A nanobody against a Hyphomicrobiales histidine kinase

The nanobody covers a patch of this Hyphomicrobiales histidine kinase where a helix lies beside several strands. Aliphatic and aromatic side chains line the junction, with charged and polar residues around them. The structures and outcomes that follow are all computed, so experiments could tell a different story about binding.

The target, possibly a single domain of the protein: MMLRSALLAALAIALGASAASAGTFPVPDENPIATVSIPDAWEPKAYDGGVEATSNDGAIYIAVEQVKAEDIKSAIEEGIKFFLKSGVDIDAASQKQTETKINGLDAFDLSFAGKDKNGPTNVSLTLVKTNAPGKILMLYYWGSPDGEKANATELQKVSDSIQATK

The starting nanobody: QVQLVESGGGSAQPGGSLRLSCAVSGSISGIITVGWFRQAPGKQRELVARISVRLGVENYADSVKGRFTISRDNGWNTVYLQSNSLKPEDSAVYYCNVLTLLTSLLSTYDYWGQGTQVTVSS

A model of the two together, with the target as the first chain:
Amino acid sequence: MMLRSALLAALAIALGASAASAGTFPVPDENPIATVSIPDAWEPKAYDGGVEATSNDGAIYIAVEQVKAEDIKSAIEEGIKFFLKSGVDIDAASQKQTETKINGLDAFDLSFAGKDKNGPTNVSLTLVKTNAPGKILMLYYWGSPDGEKANATELQKVSDSIQATK
Amino acid sequence: QVQLVESGGGSAQPGGSLRLSCAVSGSISGIITVGWFRQAPGKQRELVARISVRLGVENYADSVKGRFTISRDNGWNTVYLQSNSLKPEDSAVYYCNVLTLLTSLLSTYDYWGQGTQVTVSS
Repeated sequence: MMLRSALLAALAIALGASAASAGTFPVPDENPIATVSIPDAWEPKAYDGGVEATSNDGAIYIAVEQVKAEDIKSAIEEGIKFFLKSGVDIDAASQKQTETKINGLDAFDLSFAGKDKNGPTNVSLTLVKTNAPGKILMLYYWGSPDGEKANATELQKVSDSIQATK
Repeated sequence: QVQLVESGGGSAQPGGSLRLSCAVSGSISGIITVGWFRQAPGKQRELVARISVRLGVENYADSVKGRFTISRDNGWNTVYLQSNSLKPEDSAVYYCNVLTLLTSLLSTYDYWGQGTQVTVSS
């Protein structure tokens, strides 16, 4: 789903392309089950249970939060409701369910295509197994196909930074 | 399209054990969780134990932690509830449950078995 094309800052090609500074966030703030690193330029904001961010160009929204395993039904329902209320017209027939890995962690991805006010877009909810009994990580993703291409390198770095605490 | 058949209920003495089984068949492509709920007379149905099929994450009601264990065979054809150290308050009808996400809709759906009675003498 996430993608591949490398994103280059045109000016950084000249010399000393800076590694974008990124902060590492516990999820949740207290007794974390995971950590994630998000570029500072995405202005990540912690909230109760997680962290959310929007890419610098505004094209990608992500959030990472803890959910209790007992709440998987309501978490999926509320996640879909969040996208609908945010203005995504989801194409239900586009639904894909994929078993995958996020930085080596077992994951289950539920993804859809749709449209928002800016045109075609993709949304997904990814449930990720951690080391914490009875708790899982839930990833929210909302981004346009062009935004995914433009932000591919940073998205891969965020994904690769997700790490279960011990 | 999912069919659930419970077995293994019956009577037990306090401190005894029962093993409940749920045969799961039908189209299983959308299954999120499998689990056990119970309902005593005059009470609402409550979660007992649940396991995420795709992640293997288990969850138990506080009232059964350490006494009950959910498990399954390798193919998810059968889901089990090993119920140890039974108490009279465990007496209820136990239901197998499957939670799915319907593939052409933005909606979850619960499938239920017929239920199997567990009765623990006082």

Numbering is sequential along each chain, with no antibody scheme. Every change is in the binder, and each variant is compared with the parent sequence, the best design so far.

R54S shortens a CDR2 arginine that lies against target E99 and F108 and forms a salt bridge with E99. The ranking hardly moves, and the parent sequence stays. Serine touches both residues and hydrogen bonds to E99, suggesting that the charge is dispensable.

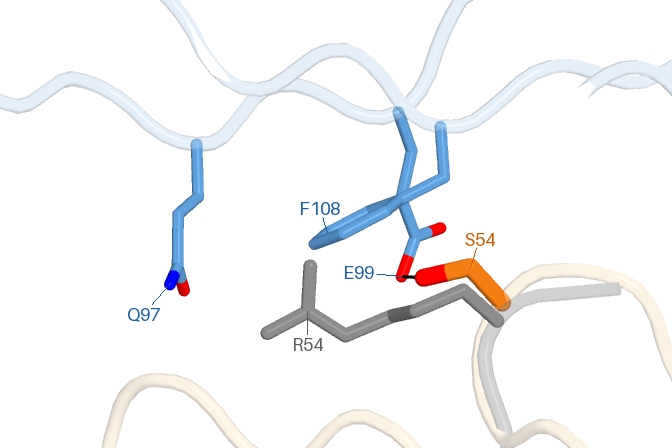
R54S beside target Q97, E99 and F108, with the old side chain gray, the new one orange and target residues blue. The close-ups each come from a single predicted structure, whose polar contacts are dashed; the text follows the consensus of the predictions, so the two can differ.

T33P+L101F alters a CDR1 threonine touching target I72 and a CDR3 leucine touching target Q95 and L110. The pair ranks lower. Phenylalanine adds contacts with target I76, I80 and F112, but proline makes no lasting contact. Losing I72 or distorting CDR1 could be responsible, though this variant cannot separate the changes.

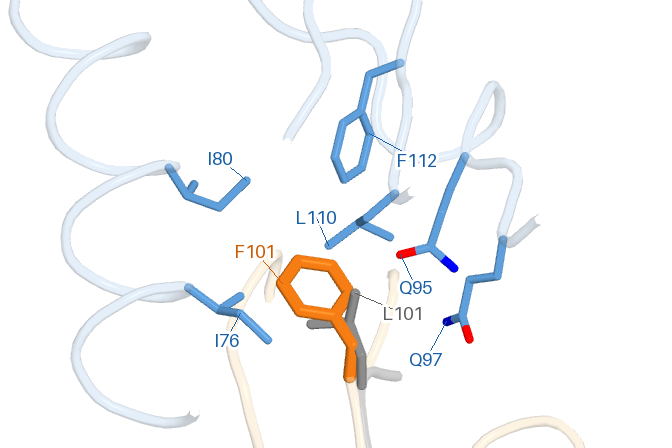
L101F among target I76, I80, Q95, Q97, L110 and F112.

I32G+L106P replaces a CDR1 isoleucine resting on target I76 and a CDR3 leucine nestled among target I80, L84, I90, A92 and F112. This variant ranks far lower. It cannot be placed reliably on the target, perhaps because both loops give up hydrophobic anchors at once.

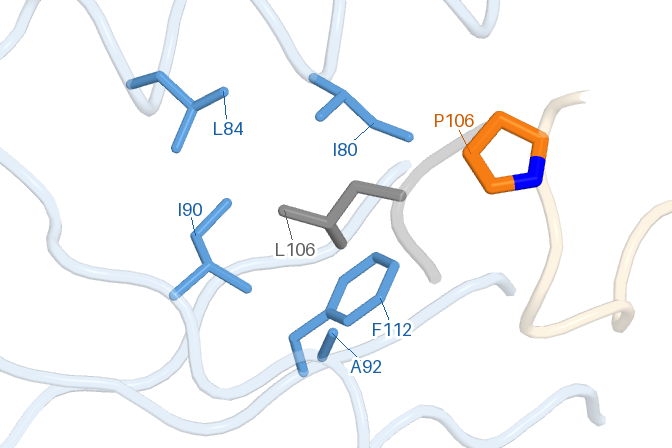
L106P overlaid on the parent's pose, with target I80, L84, I90, A92 and F112.

D110W exchanges the CDR3 aspartate that forms a salt bridge with target K73, and it ranks far lower. Tryptophan still lies against the lysine, and binder T108 gains a hydrogen bond to it, but apparently neither replaces the charge pair.

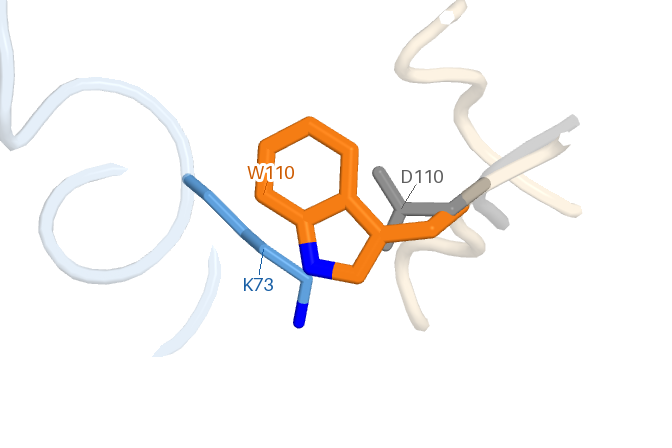
D110W next to target K73.

L106G removes the side chain from the hydrophobic pocket around target I80, I90 and F112. The result ranks lower. A new backbone hydrogen bond to target Q95 seems poor compensation for an emptied pocket and a more flexible loop.

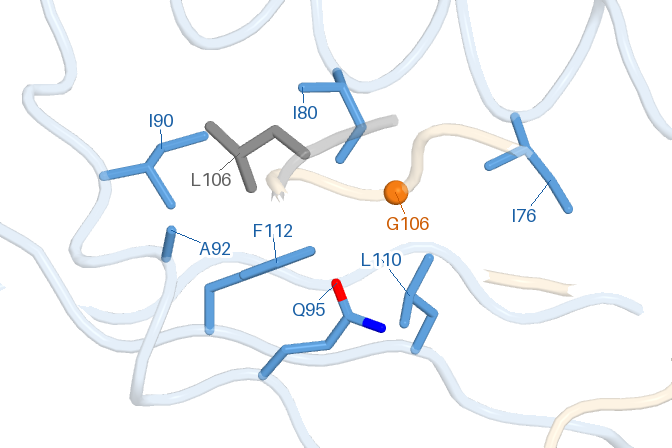
L106G with target I76, I80, I90, A92, Q95, L110 and F112.

L101Y+L106P changes both the leucine on target Q95 and L110 and the leucine in that pocket. Together they rank far lower. Tyrosine reaches target I76, Q97, F108 and L110, while proline only grazes target E77 and I80. The vacated pocket is a likely cost, although tyrosine may contribute.

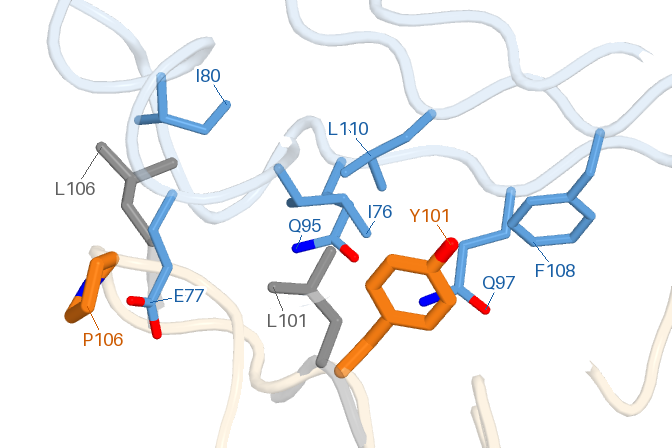
L101Y+L106P with target I76, E77, I80, Q95, Q97, F108 and L110.

L105I moves the branch point of a CDR3 side chain that just brushes target A92 and Q95. It ranks level with the parent sequence and is not kept. Isoleucine only skims A92, so its shape probably matters little.

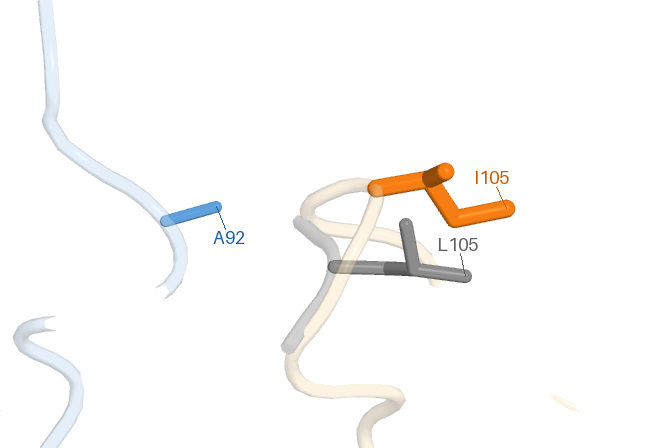
L105I near target A92.

D110Y puts tyrosine in place of the aspartate paired with target K73. It ranks lower. Like tryptophan, the ring leans on the lysine without a salt bridge, and both results point to a preference for negative charge here.

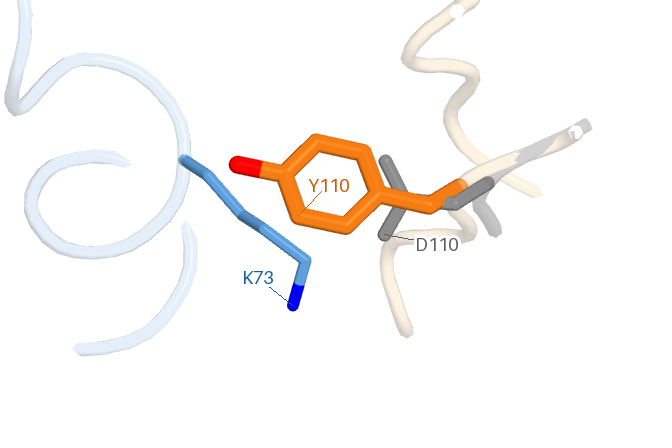
D110Y next to target K73.

L101F, by itself, enlarges the leucine that touches target Q95 and L110. This variant ranks higher and becomes the parent sequence. The ring keeps those contacts and extends to target I76, I80 and F112, while binder T108 also meets I76. Phenylalanine likely fills the hydrophobic space between helix and strands more completely. By comparison, T33P looks like the liability in the earlier pair.

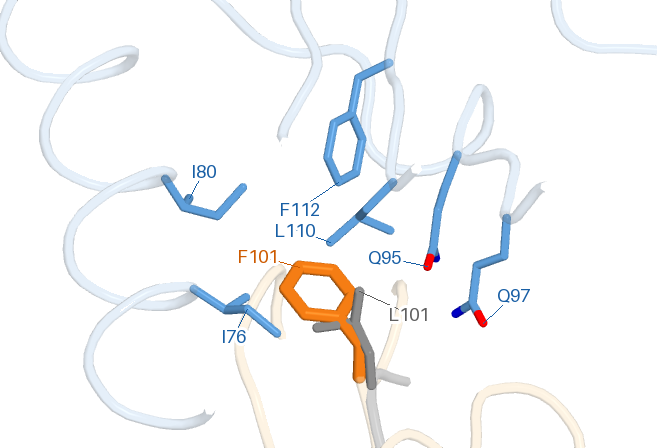
L101F with target I76, I80, Q95, Q97, L110 and F112.

I31V trims a CDR1 residue that has no consistent contact with the target. The ranking is essentially unchanged, and isoleucine stays. Valine finds no stable partner either.

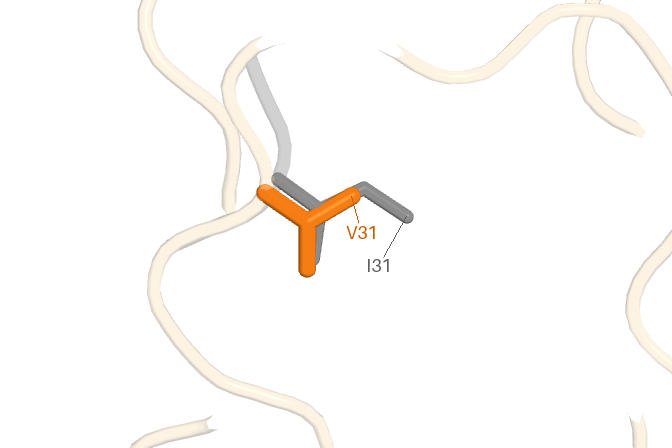
I31V, with no target residue close enough to draw.

V57E+L99N makes polar both a CDR2 valine lying on target K129 and I136 and a CDR3 leucine lying on target K73. The combination ranks far lower. Glutamate trades the valine's contacts for a hydrogen bond to the backbone of target G134, with no salt bridge to K129, while asparagine still touches K73. Lysine has a long hydrocarbon stem, which may favor nonpolar neighbors at either site.

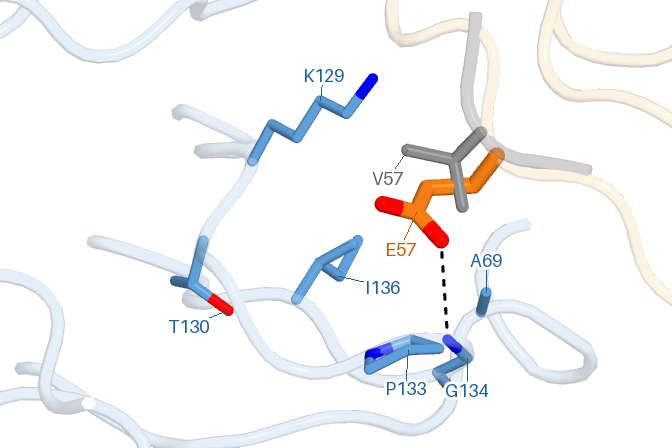
V57E with target A69, K129, T130, P133, G134 and I136.

F101Y adds a hydroxyl to the ring seated among target I76, I80, Q95, L110 and F112. It ranks far lower. The ring's neighbors are the same, so they alone do not explain the drop, though binder R54 loses a hydrogen bond to target Q97 and binder L106 loses target I80. Burying a hydroxyl without a partner is a plausible cost.

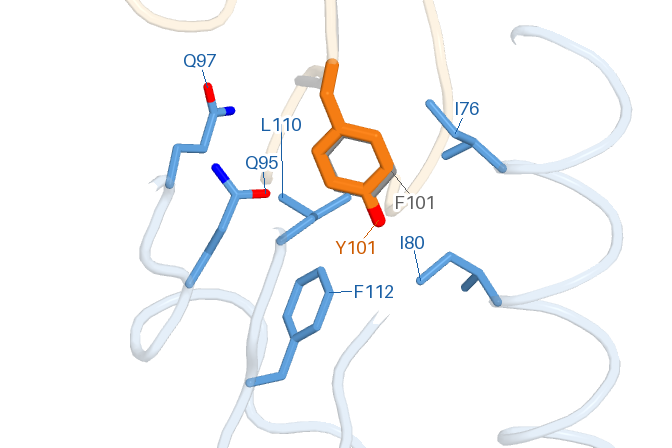
F101Y among target I76, I80, Q95, Q97, L110 and F112.

L55S+N59L alters CDR2, where the leucine covers target D106, A107, F108 and L127 and the asparagine touches target E70. This pair ranks far lower. No dependable binding arrangement emerges. Loss of the leucine's packing on the strands is a reasonable suspect, but N59L cannot be excluded.

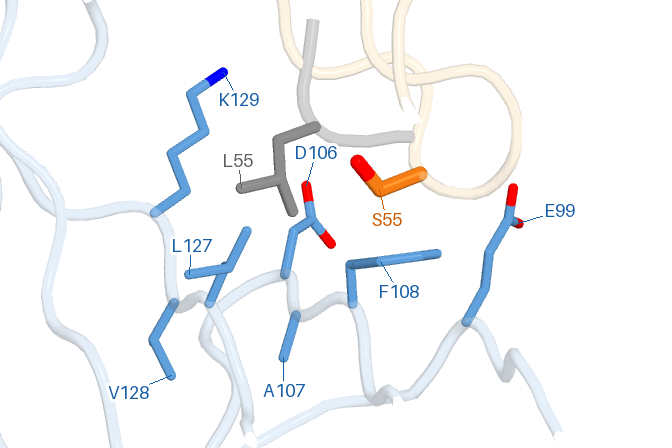
L55S with target E99, D106, A107, F108, L127, V128 and K129.

R54S+T103P replaces the arginine contacting target Q97, E99 and F108, along with a CDR3 threonine that touches target A92 and hydrogen bonds to target Q95. The variant ranks higher, and both changes enter the parent sequence. Serine again hydrogen bonds to E99, proline rests on Q95, and binder I32 gains F108, although binder L106 loses target I80. Since R54S was neutral earlier, proline may help by stiffening CDR3, but it is not tested alone.

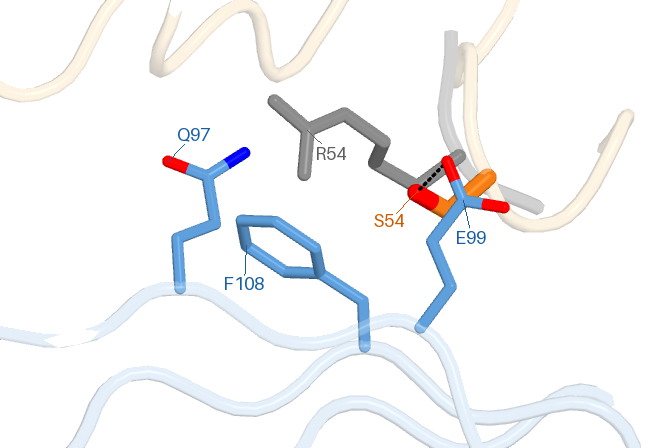
R54S with target Q97, E99 and F108.

I28T+I31V changes CDR1 isoleucines, the former without a regular target contact and the latter just reaching target Q97. It ranks about the same, and neither change is kept. T28 stays unengaged, and a backbone hydrogen bond from V31 to target Q97 brings no evident benefit.

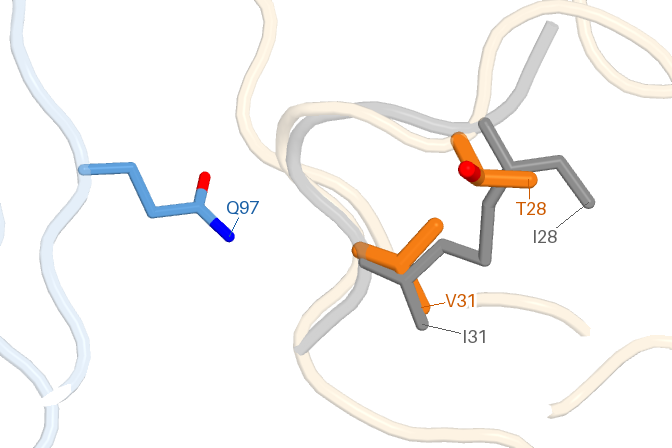
I28T+I31V with target Q97.

P103I+L106R swaps the proline on target Q95 and the leucine on target I90, A92 and F112. The result ranks far lower. Isoleucine now contacts all of these, while arginine lies against target L84 instead. The pocket probably disfavors a charge, though losing the proline may also matter.

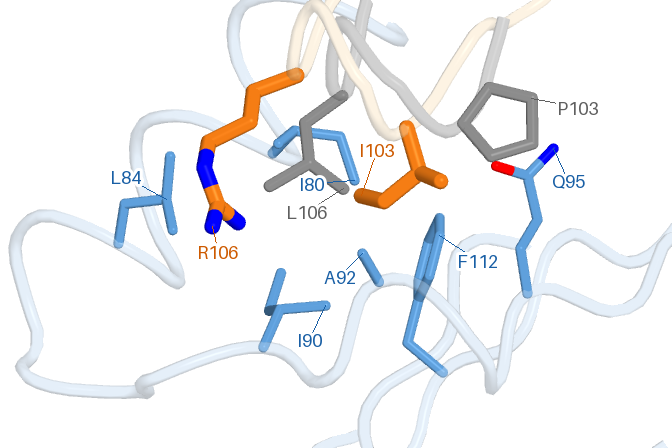
P103I+L106R with target I80, L84, I90, A92, Q95 and F112.

I32W+S54W enlarges the isoleucine on target I76 and F108 and the serine on target E99 and F108. It ranks far lower. Both tryptophans retain those contacts, and W32 adds target Q97 and L110, but binder F101 loses target Q95. The contacts do not readily explain so large a fall; crowding is one possibility.

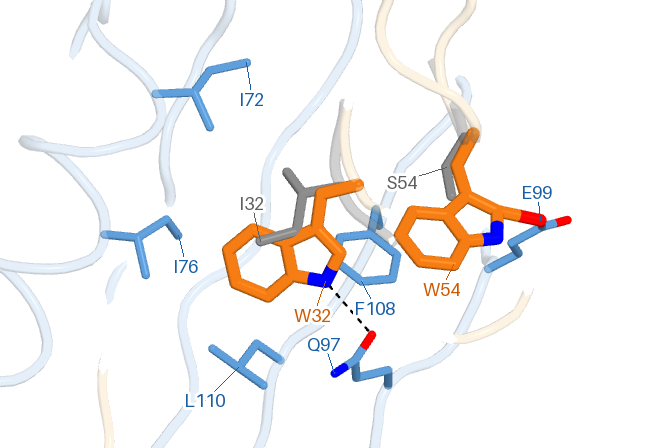
I32W+S54W with target I72, I76, Q97, E99, F108 and L110.

The best design overall is R54S+L101F+T103P, which ranks far higher than the start and has a confidently predicted interface.

Its sequence: QVQLVESGGGSAQPGGSLRLSCAVSGSISGIITVGWFRQAPGKQRELVARISVSLGVENYADSVKGRFTISRDNGWNTVYLQSNSLKPEDSAVYYCNVLTFLPSLLSTYDYWGQGTQVTVSS

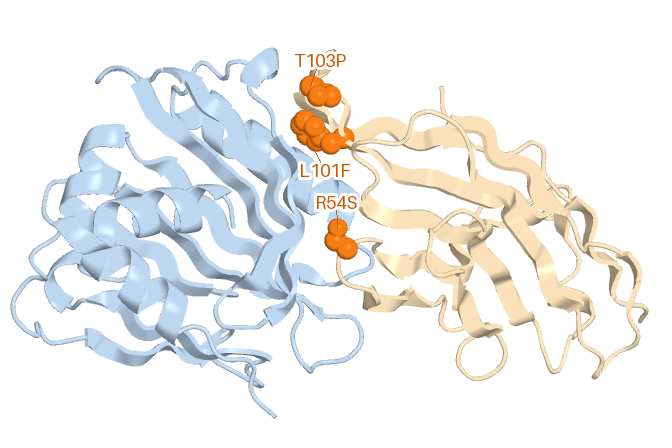
The final complex, with the target pale blue, the binder pale orange and the side chains changed by R54S+L101F+T103P as orange spheres.

The predictions favor a binder whose CDR3 fills the hydrophobic junction of helix and strands, with phenylalanine at 101 against target I76, I80, L110 and F112, and leucine at 106 against target I90, A92 and F112. Beside this core, they favor aspartate at 110 paired with target K73, and threonine over proline at 33. With less certainty, because the evidence comes from combined changes, they favor proline at 103 together with serine at 54, and aliphatic side chains at binder positions 32, 55, 57 and 99.

The changes to avoid for predicted binding are a hydroxyl on the ring at 101, an aromatic at 110, glycine and probably proline or arginine at 106, and tryptophans at 32 and 54 together. Binder positions 28, 31 and 105 tolerate the modest changes tried but gain nothing from them.